The target was the large ribosomal subunit protein eL20 domain-containing protein from Viridiplantae.

Target sequence: MVTFRFHQYQVVGRALPTESDDHPKIYRMKLWATNEVRAKSKFWYFLRKLKKVKKSNGQILAINEIYEKNPTTIKNFGIWLRYQSRTGYHNMYKEYRDTTLNGAVEQMYTEMASRHRVRFPCIQIIKTATIPKALQEGNHQAVP

Starting minibinder: DEEFEKDVKELFEEMDEYGISEDDKEWLRSMIKKPKELGDSDEEIIITAMQTVDMMIEEKEQQ

The predicted pose of the binder on its target:
């Protein structure tokens, strides 16, 4: 139903081989985007900005949407986000316990709507990660 | 390693040029530190940082 939600993609690509470089470096990125087309566009944008590819075309070797592989284990997910409110732009890092990344992201959207009155189109997910116990920031929520 | 440090340095110089707040700079430092502890590659870290800086600059230019 909601077509504007962000999904995580792994994008793999490289510059086209040339006579001077017939083994160009393969780059891999995890990117949040609303669809594959946006994910590919972000991939090339950042590689060009880092001067890792020239103006010439590159090739996408793979692109896949990332899903949780083991949804039966509760994990702690960290989410880095930036959002627009009535007062400006804000950065936020939150941790959520869930069996899937998508579940953690849904918890984040629900919390932002209820506590900050921020609709999901005003939220940019910058990064997510599964946080092991040794690196958790102490925002433990009791899980029954 | 040297390339990563140069890329990070250039990002902070870019933030200075646009007058990005100290709060946003501290946020960017945390976006480098925590993911590095998690084992993210230098490329993943710098791409995430660049995306964040681009958002900050676009917002500043709209004011």
């Amino acid at each position: 139903m909601v077509t504007f939600r962000f999904h995580q993609y792994q994008v793999v690509g490289r510059a086209l081989p040339t006579e001077s470089d017939d083994h160009p470096k393969i780059y891999r990125m995890k990117l949040w985007a609303t669809n594959e087309v946006r994910a590919k566009s972000k991939f090339w944008y950042f590689l060009r900005k880092l001067k890792k590819v020239k103006k010439s075309n590159g090739q996408i070797l793979a692109i896949n949407e990332i899903y949780e592989k083991n949804p039966t284990t509760i994990k702690n997910f960290g989410i880095w986000l930036r959002y627009q409110s009535r007062t400006g732009y804000h950065n936020m890092y939150k941790e959520y316990r869930d069996t899937t990344l998508n579940g953690a992201v849904e918890q984040m959207y629900t919390e932002m709507a209820s506590r900050h009155r921020v609709r999901f189109p005003c939220i940019q997910i910058i990064k997510t990660a599964t946080i092991p116990k040794a690196l958790q920031e102490g925002n433990h929520q009791a899980v029954p | 390693d040297e390339e990563f440090e140069k890329d990070v340095k250039e990002l902070f110089e870019e933030m200075d040029e646009y007058g990005i707040s100290e709060d946003d700079k501290e946020w960017l430092r945390s976006m480098i530190k925590k993911p590095k502890e998690l084992g993210d590659s230098d490329e993943e870290i710098i791409i995430t940082a660049m995306q964040t800086v681009d958002m900050m600059i676009e917002e500043k230019e709209q004011q």

All structures and outcomes described here were computed predictions, not experimental measurements.

The first candidate put p.Asp24Glu, p.Met31Glu, p.Glu44Gln and p.Ile46Leu into the binder, and was predicted to associate far less readily than the starting design, our baseline. No reliable pose emerged. Met31 had rested against target Trp80 and Ile126, so a charge on that hydrophobic patch was one plausible cause.

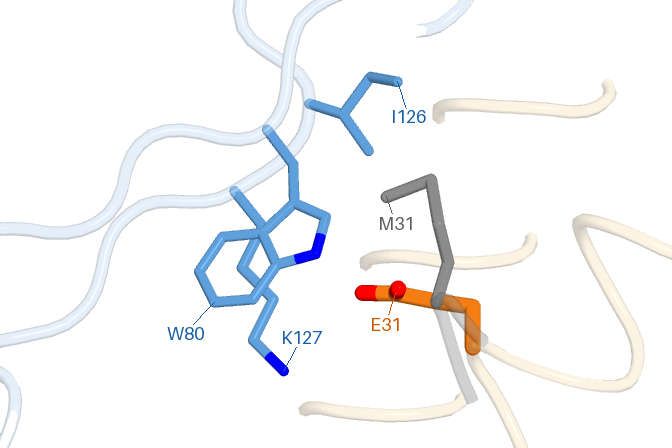
The p.Met31Glu site, old side chain gray and new orange, with target Trp80, Ile126 and Lys127 in blue. The close-ups each come from a single predicted structure, whose polar contacts are dashed; some don't hold up in repeat predictions, and the text doesn't count them.

Combining p.Glu44Asp, p.Ile46Thr, p.Thr52Arg and p.Asp54Ser gave a binder expected to be much looser, with no convincing placement. Asp54 had hydrogen-bonded to target Tyr45 and formed a salt bridge with Lys49, a charge pairing serine could not supply.

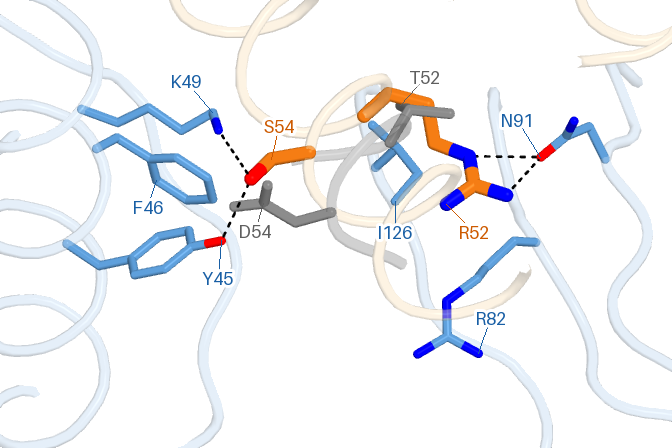
Mutations p.Thr52Arg and p.Asp54Ser with target Tyr45, Lys49 and Ile126.

The candidate with p.Thr48Ser and p.Gln51Met looked like a far worse binder in the prediction. The original residues had touched target Lys127 and Phe46, respectively, but without a trustworthy new pose the contacts could not explain the loss.

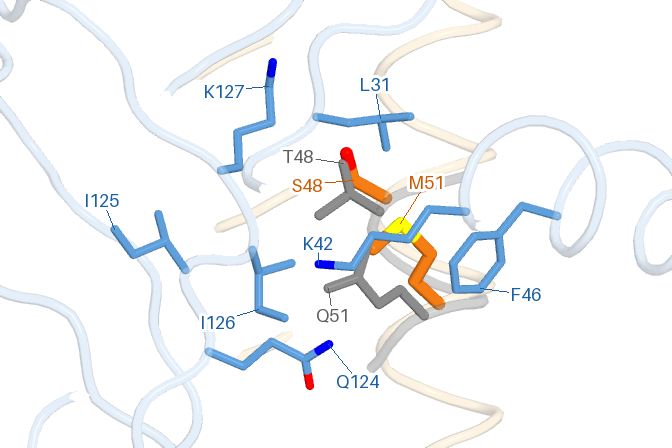
Mutations p.Gln51Met and p.Thr48Ser with target Leu31, Phe46 and Lys127.

For p.Glu37Leu, p.Ile47Met and p.Met56Asp, the computed verdict was strongly destabilizing for binding, and the pose was uncertain. Only Ile47 had been well engaged, among target Met29, Phe46 and Leu50, where a longer, unbranched side chain may have fitted poorly.

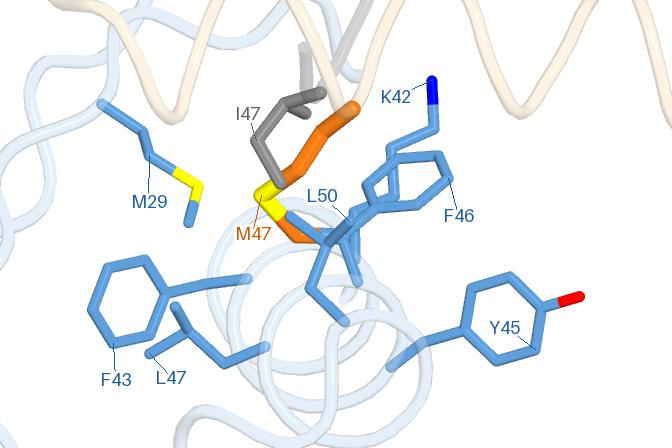
Mutation p.Ile47Met beside target Met29, Phe46 and Leu50.

With p.Lys34Tyr, p.Ile47Met, p.Met50Tyr and p.Glu59Pro, the binder was predicted to associate much less readily and could not be placed reliably. The mutations removed the charges pairing Lys34 with target Glu95 and Glu137, and Glu59 with target Arg82. Proline may also have disturbed the third helix.

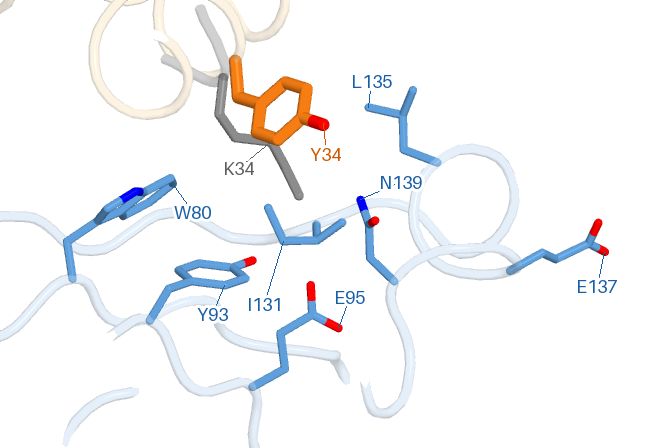
Mutation p.Lys34Tyr near target Trp80, Glu95 and Glu137.

Next, p.Asp24Glu, p.Met50Ser, p.Thr52Leu and p.Glu59Val gave far looser modelled binding and no dependable pose. Serine probably could not cover target Phe46, Lys49 and Leu50 as Met50 had, and valine could not keep the salt bridge to target Arg82.

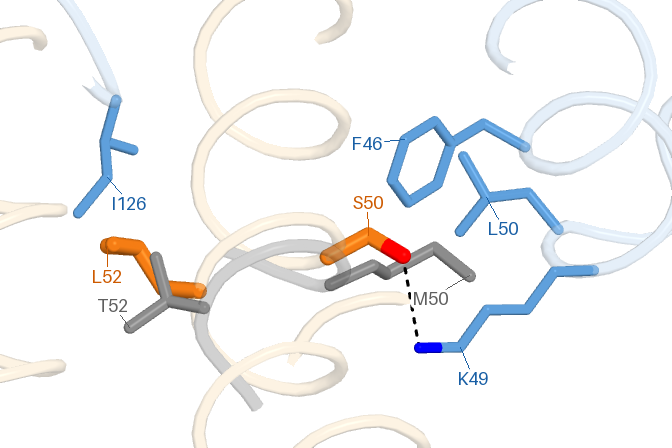
Mutations p.Met50Ser and p.Thr52Leu with target Phe46, Leu50 and Ile126.

The candidate carrying p.Thr48Ser, p.Met50Leu, p.Met55Leu and p.Glu58Lys looked like a better binder in the model and became the baseline. Along the third helix, Ser48 and binder Leu50 kept their predecessors' partners, while Leu55 held target Arg82 and Gln124 but left Ile126. Lys58 grazed target Tyr45, and Met56 settled against target Arg82. Leucine, less flexible than methionine, may have packed at lower entropic cost, though no mutation was tested alone.

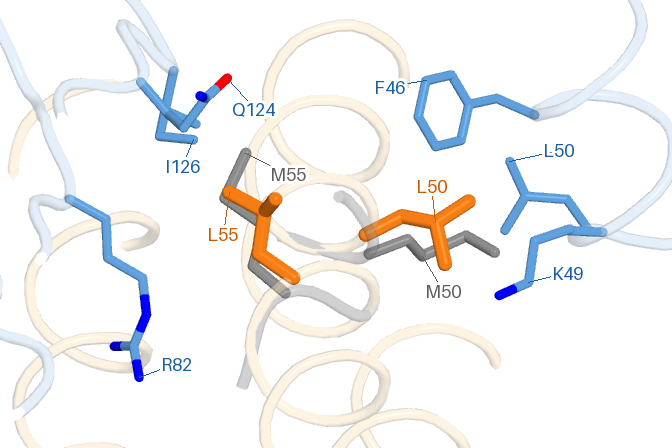
Mutations p.Met50Leu and p.Met55Leu with target Phe46, Leu50, Arg82 and Gln124.

Adding p.Pro35Leu and p.Asp40Glu was computed to stabilize binding, and both were carried forward. Leu35 still lay against target Trp80 and Lys127, and Glu40, in a loop, kept the salt bridge to that lysine. Binder Trp27 and Thr52 gained target Ile126, and Leu38 gained target Pro132, although Trp27 lost target Tyr93 and its hydrogen bond to Asn91. Removing proline from the second helix, or lengthening the acid, perhaps let the binder seat better.

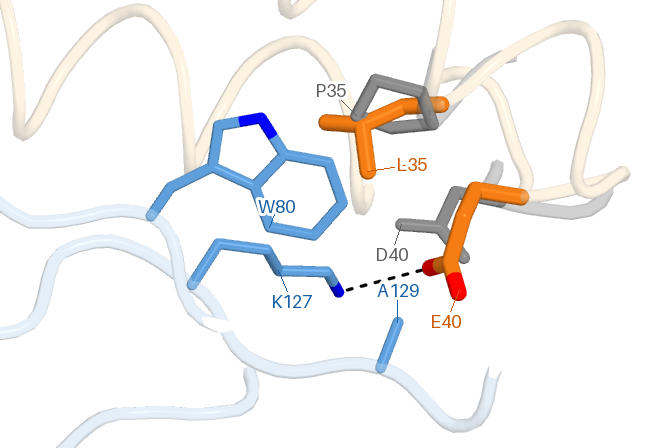
Mutations p.Pro35Leu and p.Asp40Glu with target Trp80, Lys127 and Ala129.

A candidate with p.Glu14Ala, p.Leu38Gln and p.Leu50Ile was predicted to associate less readily than this baseline. Ile50 kept the same partners, but Ala14 lost a salt bridge to target Lys49. Gln38 retained only Ile131 of the target's Ile131, Pro132 and Leu135 cluster, which suggested that a polar group suited this greasy loop poorly.

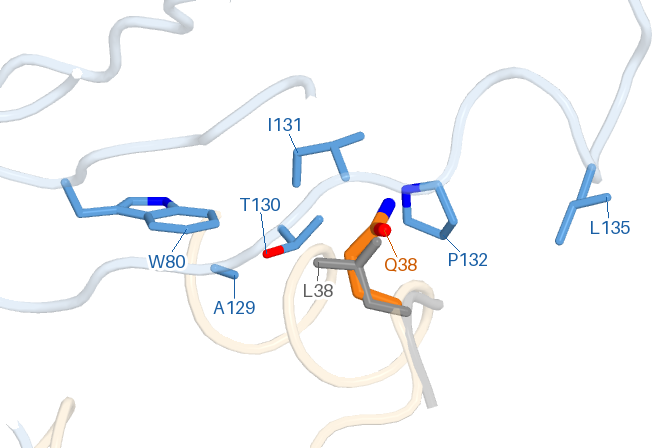
Mutation p.Leu38Gln near target Ile131, Pro132 and Leu135.

Introducing p.Ser30Glu, p.Asp42Asn and p.Gln51Met gave a binder expected to be tighter, and it became the baseline. Positions 30 and 42 made no lasting target contact, whereas Met51 kept target Phe46 and added Leu31, plausibly extending the hydrophobic packing. Ser48 and Met51 together had fared very badly in the starting design, so their effect apparently depended on the surrounding sequence.

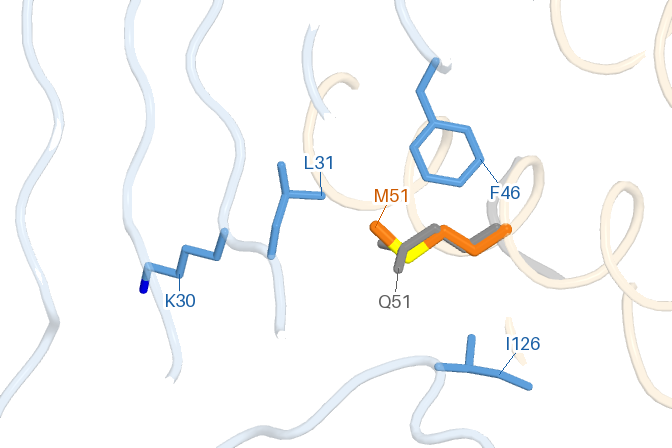
Mutation p.Gln51Met beside target Leu31 and Phe46.

With p.Asp7Thr, p.Leu38Ile, p.Ser48Tyr and p.Leu55Thr, the modelled binder looked far worse. Thr7 lost a salt bridge to target Lys52, Ile38 lost target Trp80 and Leu135, and Thr55 left target Arg82. New hydrogen bonds, from Tyr48 to the target's Lys30 backbone and from Thr55 to its Gln124, evidently did not compensate.

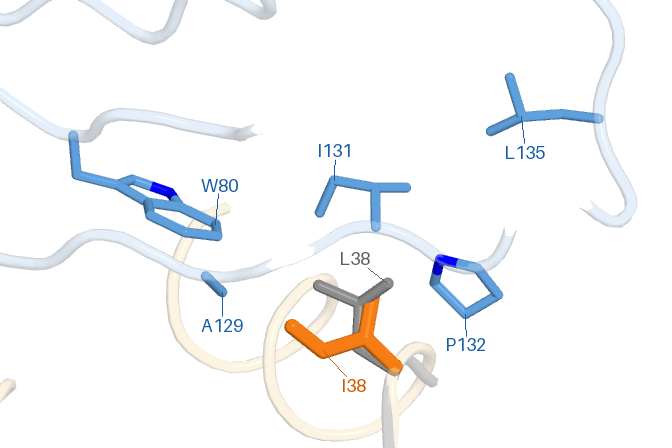
Mutation p.Leu38Ile with target Trp80, Ile131, Pro132 and Leu135.

The pair p.Leu38Lys and p.Glu44Asp was predicted to destabilize binding. Lys38 kept target Ile131 but traded Trp80, Pro132 and Leu135 for Ala129 and a backbone hydrogen bond to Thr130. Asp44 seemed too short to maintain the salt bridge Glu44 had made with target Lys127.

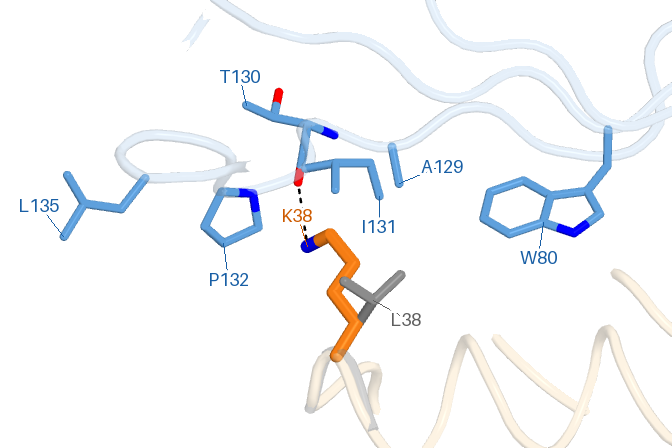
Mutation p.Leu38Lys near target Ala129, Thr130 and Ile131.

After p.Leu35Asn, p.Leu38Ser and p.Glu44Gln, the binder was expected to associate far less readily. Asn35 lost target Trp80, Ser38 had no stable partner, and Gln44 exchanged its salt bridge for a hydrogen bond to the target's Lys30 backbone. Stripping hydrophobic surface from the second helix probably contributed.

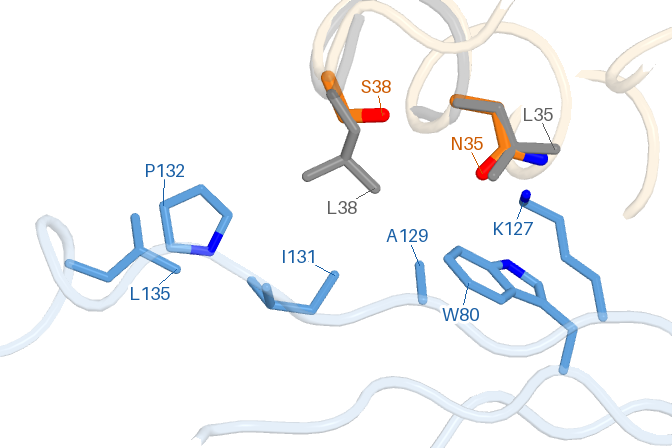
Mutations p.Leu38Ser and p.Leu35Asn with target Trp80, Lys127 and Ile131.

The mutations p.Glu30Ser, p.Asp54Glu and p.Glu59Tyr made predicted binding much looser. Position 30 remained off the interface, and Glu54 held target Tyr45 and Lys49 but lost Phe46. Tyr59 touched only target Tyr89, and target Arg82 lost its salt bridges to both binder position 59 and Asp24, perhaps the larger cost.

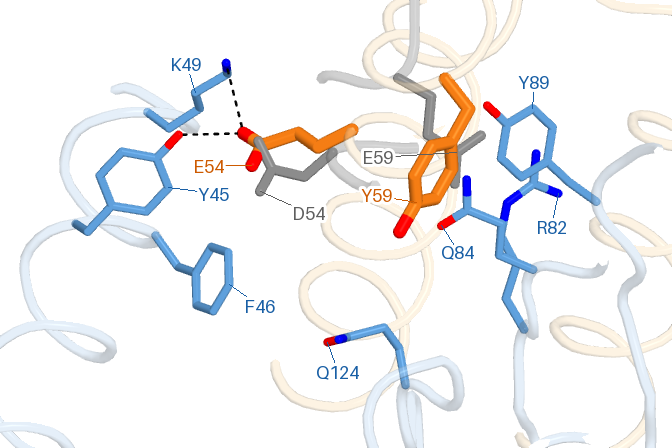
Mutations p.Asp54Glu and p.Glu59Tyr with target Tyr45, Lys49, Arg82 and Tyr89.

The candidate with p.Glu3Asp, p.Leu35Tyr and p.Glu59Arg looked like a far worse binder in the model, which found no credible pose. Arg59 may have repelled target Arg82. Shortening Glu3, paired with target Lys25 and Lys52, or enlarging Leu35 beside target Trp80 could also have mattered.

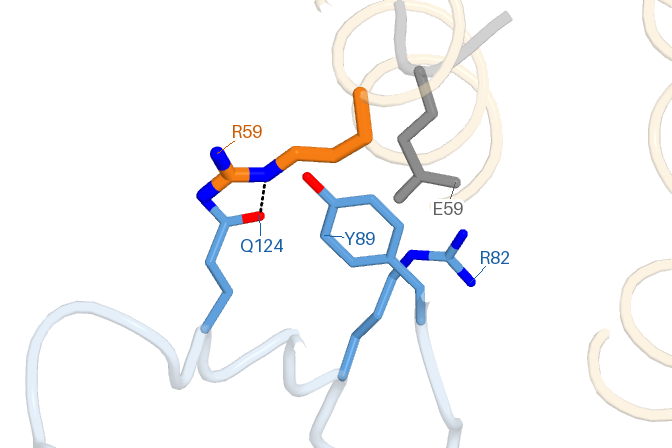
Mutation p.Glu59Arg near target Arg82, Tyr89 and Gln124.

For p.Glu14Asp, p.Glu37Gln, p.Ile47Val and p.Lys58Leu, the computed verdict was destabilizing for binding. Val47 still met target Met29, Gln37 still brushed target Leu135, and positions 14 and 58 lost only glancing contacts. These small changes offered no clear explanation.

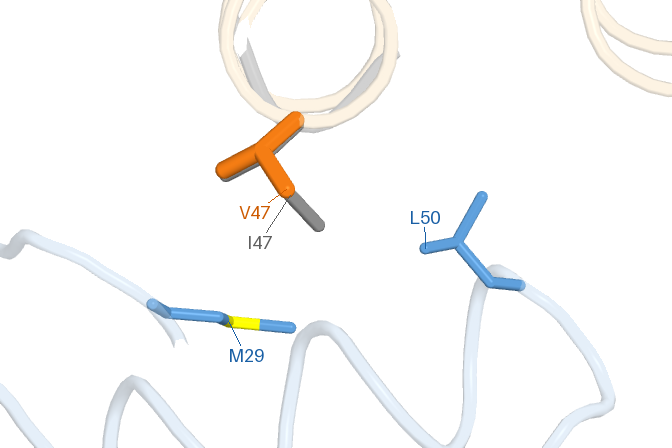
Mutation p.Ile47Val beside target Met29 and Leu50.

With p.Glu40Ala and p.Ile46Leu, the binder was predicted to associate less readily. Leu46 still leaned on target Leu50, but target Lys127 lost its salt bridge to position 40 and its contact with binder Ser48. Binder Glu3 and Glu43 also parted from target Lys25, so lost charge pairing was a likely cause.

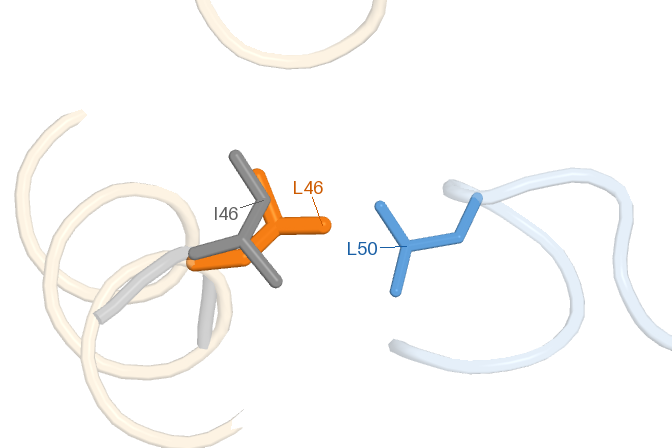
Mutation p.Ile46Leu beside target Leu50.

Combining p.Trp27Asn, p.Leu38Trp, p.Ser48Phe and p.Met51Tyr gave far looser modelled binding and a shifted pose. Phe48 and Tyr51 found extra partners, but Asn27 offered only a hydrogen bond to target Asn91, where tryptophan had covered Trp80, Asn91, Met92 and Ile126. Trp38 lost target Pro132 and Leu135, and binder Met31 and Lys34 left Trp80. The new aromatics may have pushed the second helix out of place.

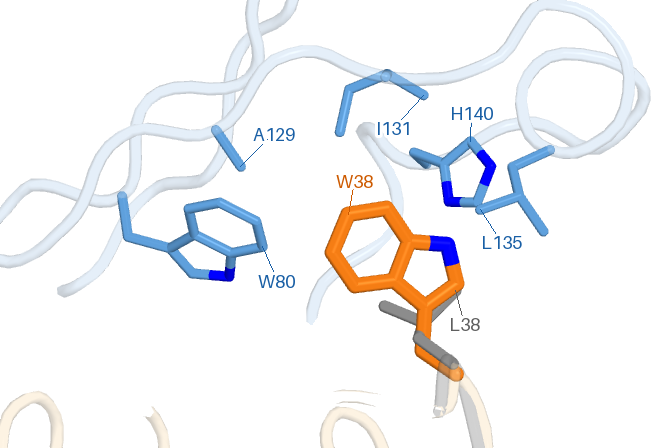
Mutation p.Leu38Trp, the old binder laid onto the new pose, with target Trp80, Ile131 and Leu135.

The candidate carrying p.Glu30Asp, p.Glu40Arg, p.Thr52Val and p.Met56Leu looked like a much worse binder in the prediction, and its placement was uncertain. Thr52 and Met56 had touched target Ile126 and Arg82, respectively, but the most obvious suspect was Arg40, which reversed the charge facing target Lys127.

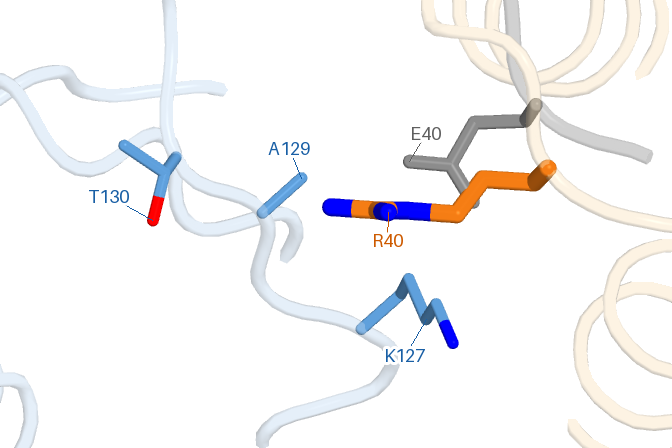
Mutation p.Glu40Arg near target Lys127, Ala129 and Thr130.

The best design overall thus carried p.Ser30Glu, p.Pro35Leu, p.Asp40Glu, p.Asp42Asn, p.Thr48Ser, p.Met50Leu, p.Gln51Met, p.Met55Leu and p.Glu58Lys. It was predicted to bind far better than the start, with a confidently modelled interface.

Final sequence: DEEFEKDVKELFEEMDEYGISEDDKEWLREMIKKLKELGESNEEIIISALMTVDLMIKEKEQQ

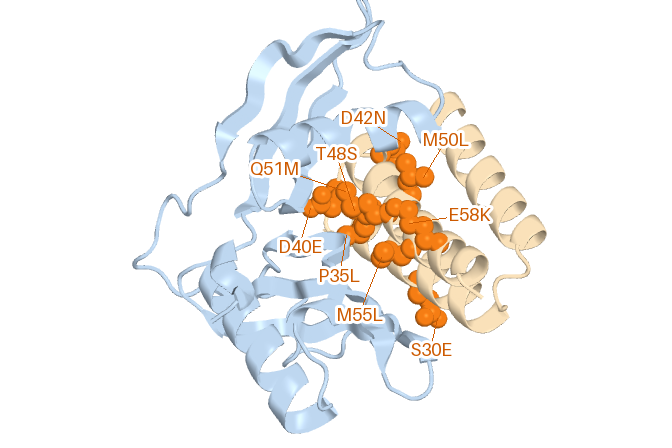
The final complex, target pale blue and binder pale orange, with side chains that differ from the start as orange spheres.

The predictions favored hydrophobic faces on two binder helices, although grouped mutations left each residue's role an inference. On the second helix, Trp27, Met31, Leu35 and Leu38 gathered around target Trp80, with Leu38 also reaching target Ile131, Pro132 and Leu135. On the third, Ile46, Ile47, Leu50 and Met51 covered the target's Met29, Leu31, Phe46 and Leu50, while Leu55 met target Arg82 and a small Ser48 sat against target Lys127.

Around these faces, the predictions favored acids opposite the target's basic residues: binder Asp24 and Glu59 for Arg82, Glu40 and Glu44 for Lys127, Asp54 for Lys49, and Glu3, Asp7 and Glu43 for Lys25 and Lys52. They disfavored candidates that removed or reversed those charges, put polar residues on the hydrophobic faces, placed aromatics at position 48, or replaced Leu38, even with isoleucine.